Side-chain replacements in a minibinder against glycine cleavage system H protein

The binder covers a mixed surface on the bacterial glycine cleavage system H protein: a nonpolar patch on the strands, acidic side chains around it, a loop with exposed backbone and an arginine on a nearby helix. The structures and outcomes described here all come from computation, and none has been tested experimentally.

Target sequence: MSDKKYSREHEWVETGADGIATIGITVHAQDALGDVVFVDLPEVGRVLAAGEVAGVVESVKAAADVYAPLSGEVTEVNEGLRNDPSLANSDPLGAGWFFRVRPSAPDEFGTLLDEPGYAEFVKSAS

Starting binder sequence: SLRRAATVVIRAAFRKLRRMRARAGGEGRRRVDRKFERLIEMIKIFNQEVSEENYRRFLELLREL

Co-folded model of the target and the binder:
Amino acid sequence: MSDKKYSREHEWVETGADGIATIGITVHAQDALGDVVFVDLPEVGRVLAAGEVAGVVESVKAAADVYAPLSGEVTEVNEGLRNDPSLANSDPLGAGWFFRVRPSAPDEFGTLLDEPGYAEFVKSAS
Amino acid sequence: SLRRAATVVIRAAFRKLRRMRARAGGEGRRRVDRKFERLIEMIKIFNQEVSEENYRRFLELLREL
Repeated sequence: MSDKKYSREHEWVETGADGIATIGITVHAQDALGDVVFVDLPEVGRVLAAGEVAGVVESVKAAADVYAPLSGEVTEVNEGLRNDPSLANSDPLGAGWFFRVRPSAPDEFGTLLDEPGYAEFVKSAS
Repeated sequence: SLRRAATVVIRAAFRKLRRMRARAGGEGRRRVDRKFERLIEMIKIFNQEVSEENYRRFLELLREL
């Protein structure tokens, strides 16, 4: 059973037992981008508002902003991803995670799509 | 910070190279692809050592585009 939630901006969110949310880009997003060669990640300690640009992804083909799906303080960024951006393609839902936040507004979780809702969103938008 | 400043330059370089690639045909496209390879290599170097020297190398690359 997937615990991942999704934004309409093609980010996934997964909350651990400690309440910390891990954020990355979806399989759909990395497929649309092509080979990822550079990522910009937020600074640890930065306080994000939901909908704010938190980072950037660059490929030869395209660029995309990575938006904060939830308000909160950045607690960790994936240095492994910064050093090997291809993890966003090879393991977008796992080792290719981008950053972690401590959520500050629990009611925002209700704005996120579950897996079936995200699948329907992607289908209708294409 | 140098990392933030470098990100601005890197994004500008990607935008410029994409524009050049879109206009290029044949051999011109291959030349632009080699410039992409240079940019990617410089990013790897910068990620291993965040320094003013590597930031200036990004500025030089952008100026050459």

The binder's first helix lays Arg3, Arg4, Thr7, Ile10, Arg11, Phe14 and Arg18 against the target, and its second adds Phe36, Ile40, Ile43 and Asn47. Each mutant makes one replacement in the current lead, the best design so far, and is compared with it.

With glutamate in place of the binder's Arg3, predicted binding is greatly reduced. Arg3, on the first helix, packs against the target's Arg82 although both are positive. Glutamate might seem a natural partner for that arginine, but it makes no lasting contact with the target. The long arginine side chain may offer packing that outweighs the repulsion.

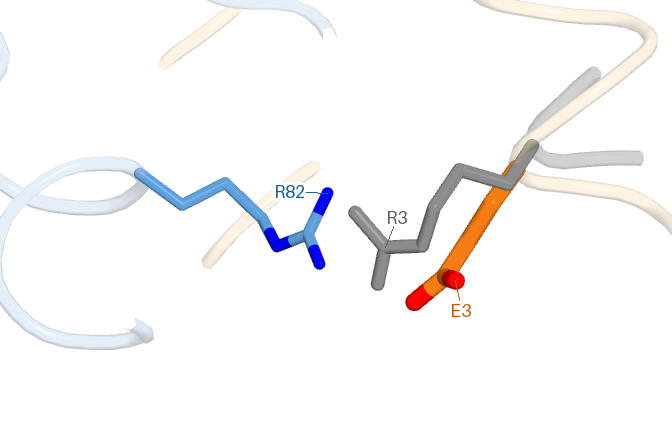
Glutamate in place of Arg3 near the target's Arg82, with the old side chain gray, the new one orange and target residues blue. Only one of the repeated predictions is pictured each time, with dashes for its possible hydrogen bonds; a bond that most other predictions lack is treated as absent in the text.

Glutamate in place of Thr7, one turn along the same helix, makes predicted binding much weaker. Threonine rests on the target's Phe38 and Asp40 and hydrogen bonds to the aspartate. The mutant has no reliable modelled position on the target, so its contacts cannot be read, but a longer, negative side chain beside Asp40 is plausibly a poor fit.

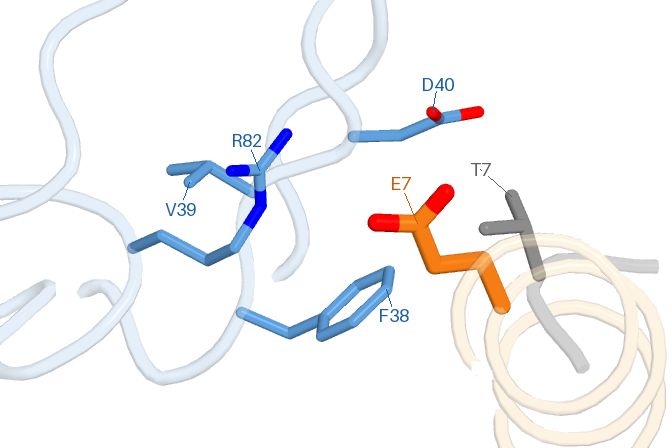
Glutamate in place of Thr7, with the target's Phe38, Val39, Asp40 and Arg82.

Glutamine in place of Asn47, on the binder's second helix, improves predicted binding. Asparagine packs against the target's Arg82 and hydrogen bonds to its backbone. Glutamine carries the same amide one carbon farther out and only brushes the target's Phe38, Val39 and Arg82, so the contacts do not explain the gain. This mutant becomes the current lead, and Gln47 is carried forward.

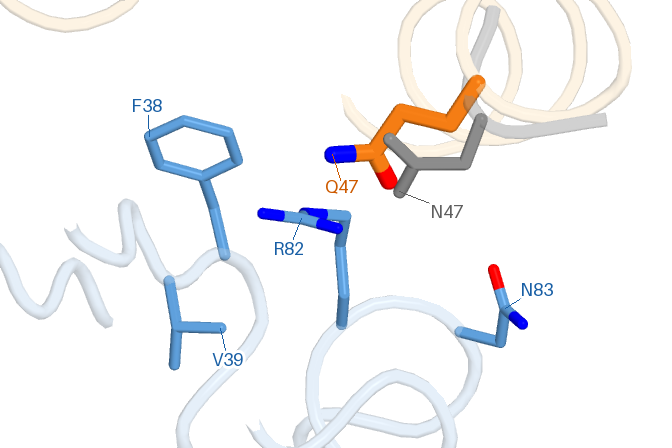
Glutamine in place of Asn47, with the target's Phe38, Val39, Arg82 and Asn83.

With asparagine in place of Thr7, predicted binding is reduced. Like threonine, it packs on the target's Phe38 and Asp40 and hydrogen bonds to Asp40. Elsewhere, the binder's Arg18 and Arg21 gain packing on the target's Val60, and its Gln47 on the target's Arg82. None of this accounts for the loss, though threonine's compact, branched shape may suit the site better.

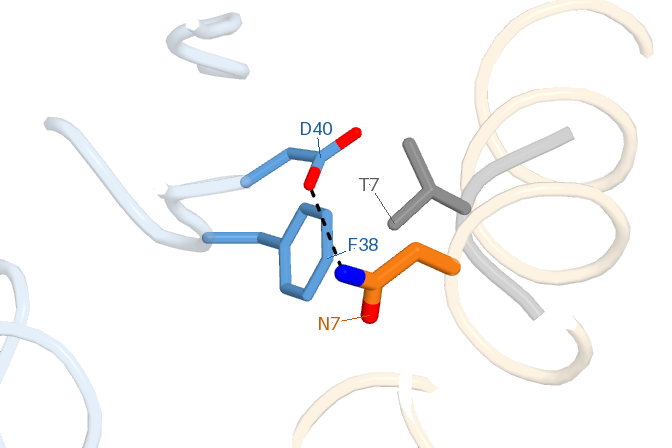
Asparagine in place of Thr7, with the target's Phe38 and Asp40.

Tyrosine in place of Phe14, on the first helix, gives far weaker predicted binding. Either ring packs on the target's Val37, Phe38 and Glu58. The neighbouring binder residue Arg18, however, now leans on the target's Val60 and Lys61 and loses its hydrogen bond to the Val60 backbone. The added hydroxyl may be hard to accommodate on this largely nonpolar patch without disturbing that arginine.

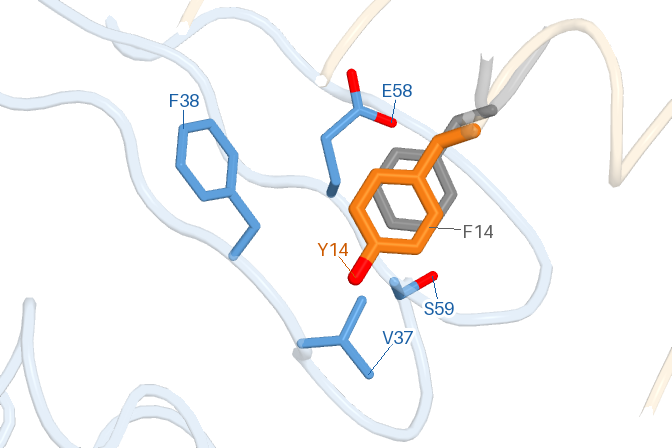
Tyrosine in place of Phe14, with the target's Val37, Phe38, Glu58 and Ser59.

Tyrosine in place of Ser1, at the binder's amino terminus, sharply reduces predicted binding. In the current lead, serine hydrogen bonds to the target's Glu43, whereas tyrosine finds no stable partner. Both have a hydroxyl, but tyrosine holds it much farther from the backbone. The lost bond may be only part of the reason, since chain ends tend to be mobile.

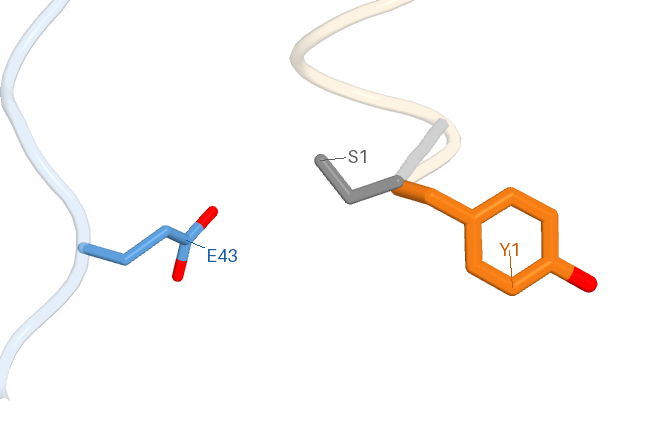
Tyrosine in place of Ser1, with the target's Glu43.

With tyrosine in place of Phe36, on the second helix, predicted binding is much weaker. Phenylalanine packs on Val60 in the target's loop, and tyrosine keeps that contact while adding a hydrogen bond to the Val60 backbone. Meanwhile the binder's Arg18 loses its bonds to the backbone of the target's Val60 and Ala62 and packs on Lys61. The hydroxyl appears to compete with the arginine, so a new hydrogen bond can cost more than it brings.

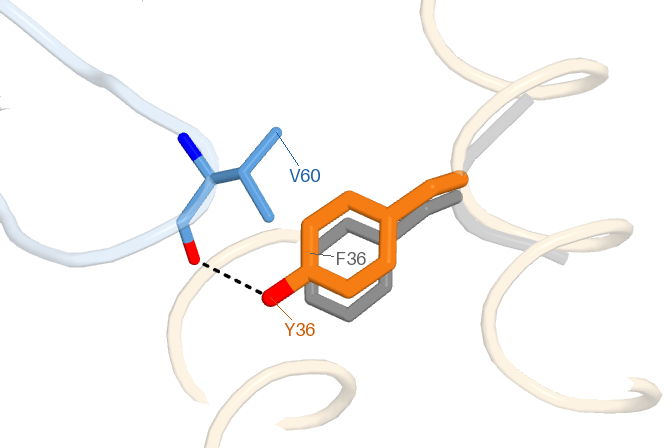
Tyrosine in place of Phe36, with the target's Val60.

Threonine in place of Arg18, on the first helix, greatly reduces predicted binding. Arginine forms a salt bridge with the target's Glu58, packs on Ala62 and hydrogen bonds to the backbone of Ser59, Val60 and Ala62. The mutant's placement on the target is too uncertain to interpret. A short, neutral side chain presumably cannot stand in for a long one that is both charged and rich in hydrogen bond donors.

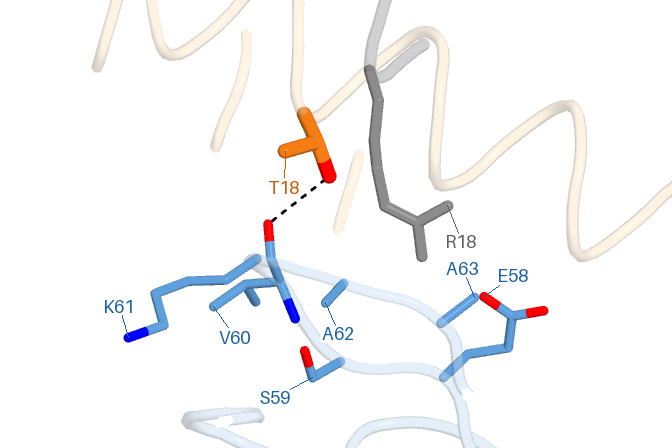
Threonine in place of Arg18, with the target's loop from Ser59 to Ala62 and the flanking Glu58 and Ala63.

Isoleucine in place of Ala13, on the first helix, makes predicted binding stronger. Neither residue has a steady contact with the target, but the binder's Gln47 now packs on the target's Arg82. The larger nonpolar side chain might adjust how the binder's helices sit together, though the contacts do not establish this. The current lead now carries both Ile13 and Gln47.

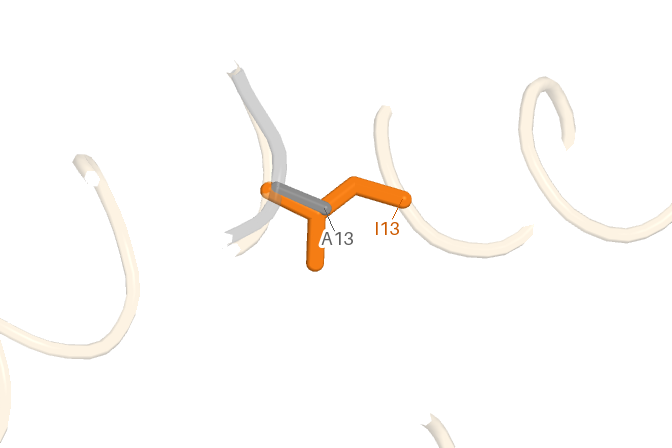
Isoleucine in place of Ala13, with no target residue close enough to be drawn.

With tyrosine in place of Arg18, predicted binding is far weaker. Tyrosine hydrogen bonds to the target's Glu58 and to the backbone of Ser59 and Ala62, and packs on Lys61 and Ala62, while the binder's Arg21 takes over the bond to the Val60 backbone. But a neutral ring cannot keep the salt bridge. The binder also loses its Thr7 hydrogen bond to the target's Asp40, its Arg11 salt bridge to Asp65 and its Phe36 packing on Val60, suggesting that the whole interface shifts.

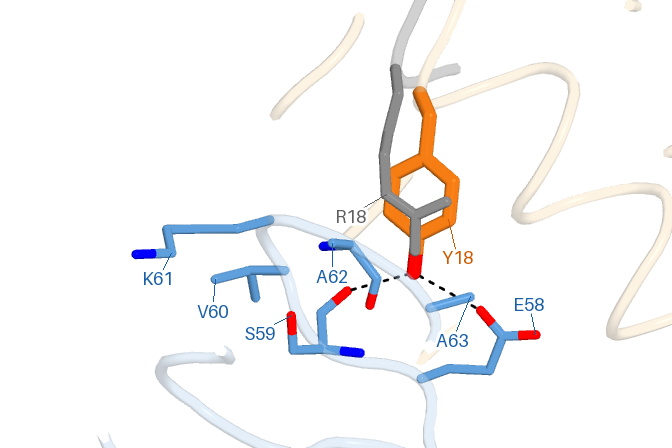
Tyrosine in place of Arg18, with the target's Glu58, Ser59, Val60, Lys61 and Ala62.

Serine in place of Arg3 reduces predicted binding by a wide margin. It removes the like charge beside the target's Arg82, but also the packing. The binder's Arg4 gains a salt bridge to the target's Asp40 and its Gln47 bonds to the Arg82 backbone, while its Thr7 loses the hydrogen bond to Asp40. As with glutamate, the result suggests that reaching Arg82 matters more than avoiding repulsion.

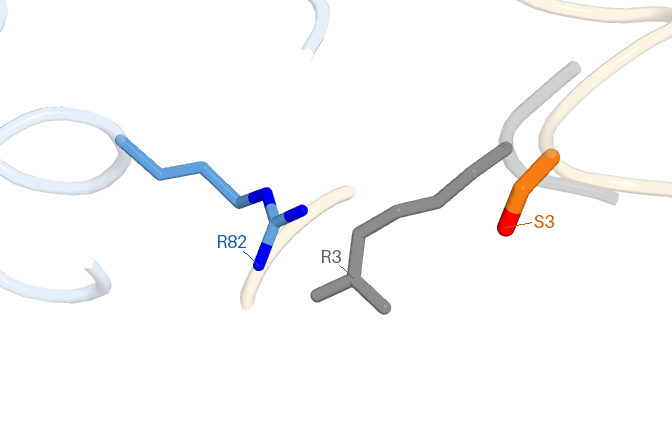
Serine in place of Arg3, with the target's Arg82.

Phenylalanine in place of Arg11, midway along the first helix, leaves predicted binding much weaker. Arginine packs on the target's Val56 and forms salt bridges with Glu58 and Asp65. The ring packs more broadly, on the target's Phe38, Asp40, Val56 and Glu58, but offers the acids no countercharge. Asp40 again gains the binder's Arg4 as a partner and loses its bond to Thr7. Extra packing seems a poor trade for charge pairing here.

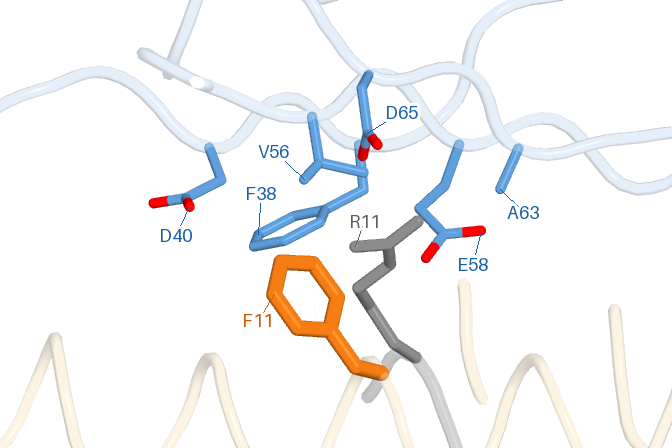
Phenylalanine in place of Arg11, with the target's Phe38, Asp40, Val56, Glu58 and Asp65.

With glutamine in place of Ile10, also on the first helix, predicted binding is sharply reduced. Isoleucine sits against the target's Phe38, which glutamine only grazes. The binder's Thr7 also stops packing on that ring, and its Arg3 leaves the target's Arg82, although its Arg18 gains contact with Lys61. A polar amide probably makes a poor cover for the aromatic surface, loosening this end of the helix.

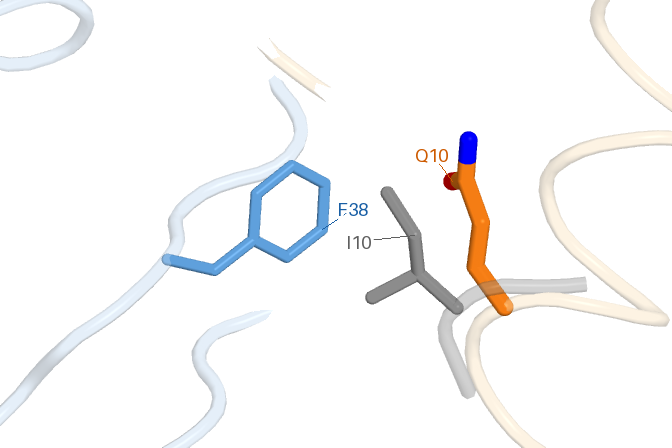
Glutamine in place of Ile10, with the target's Phe38.

Leucine in place of Arg18 gives much weaker predicted binding. It packs on the target's Val60, Lys61 and Ala62, but can make neither the Glu58 salt bridge nor the backbone hydrogen bonds. Together with threonine and tyrosine, it suggests that this site needs arginine's combination of reach, charge and donors.

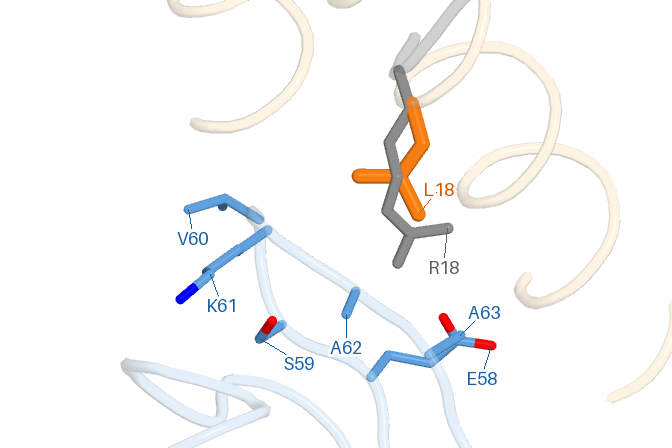
Leucine in place of Arg18, with the target's Glu58, Ser59, Val60, Lys61 and Ala62.

With histidine in place of Thr7, predicted binding is greatly reduced. Histidine keeps the packing on the target's Phe38 and Asp40 and the hydrogen bond to Asp40, and the binder's Arg4 gains a salt bridge to the target's Glu43. The contacts give no reason for the drop. Glutamate, asparagine and histidine are all longer than threonine and lack its methyl branch, so shape is a possible common cause.

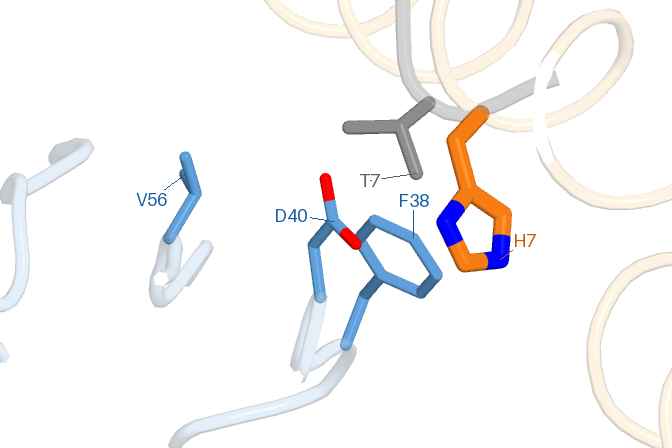
Histidine in place of Thr7, with the target's Phe38, Asp40 and Val56.

Alanine in place of Glu49, in a binder loop, weakens predicted binding. Neither side chain stays in touch with the target, so any effect is presumably indirect, perhaps through the shape of the loop or the binder's overall charge.

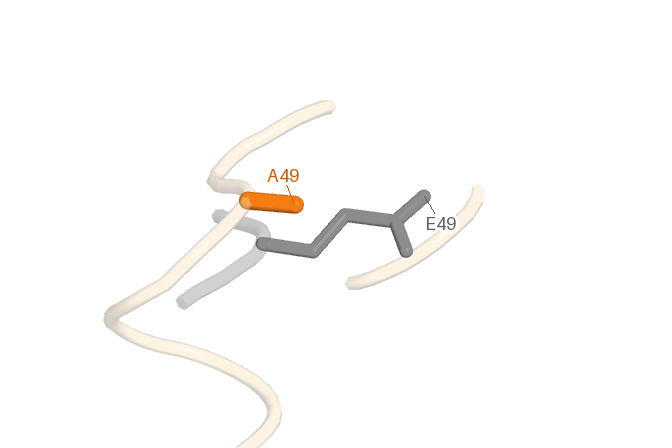
Alanine in place of Glu49, with no target residue near enough to be shown.

The best design overall has glutamine in place of Asn47 and isoleucine in place of Ala13. Its predicted binding is far stronger than that of the starting binder, and its interface is modelled with confidence.

Final binder sequence: SLRRAATVVIRAIFRKLRRMRARAGGEGRRRVDRKFERLIEMIKIFQQEVSEENYRRFLELLREL

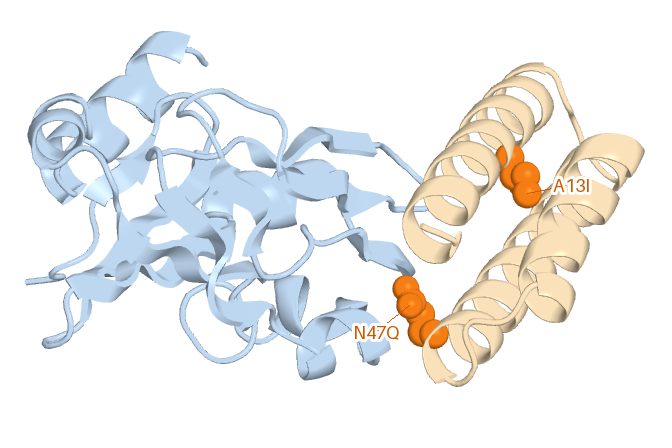
The whole final complex, with the target pale blue, the binder pale orange and the replaced side chains, Ile13 and Gln47, as orange spheres.

The predictions favor a binder that covers this target's nonpolar patch and meets the nearby acids with arginines. The binder's Arg18 should pair with the target's Glu58 and hydrogen bond to the loop backbone, while its Arg11 bridges the target's Glu58 and Asp65. Nonpolar side chains suit binder positions 10 and 14, isoleucine against the target's Phe38 and phenylalanine across Val37 and Phe38, with another phenylalanine at 36 against Val60. The binder's Ile40 and Ile43 complete this cover, though neither is varied here. A compact threonine is preferred at binder position 7, beside the target's Asp40, and Arg3 and Gln47 are favored against the target's Arg82. At the binder's margins, the predictions prefer Ser1, Ile13 and Glu49 to the alternatives tried.

The predictions argue against adding a hydroxyl to either interface phenylalanine, making position 10 polar, lengthening position 7 or trading the arginines at 11 and 18 for neutral side chains. They also caution against removing Arg3 simply because it faces a like charge.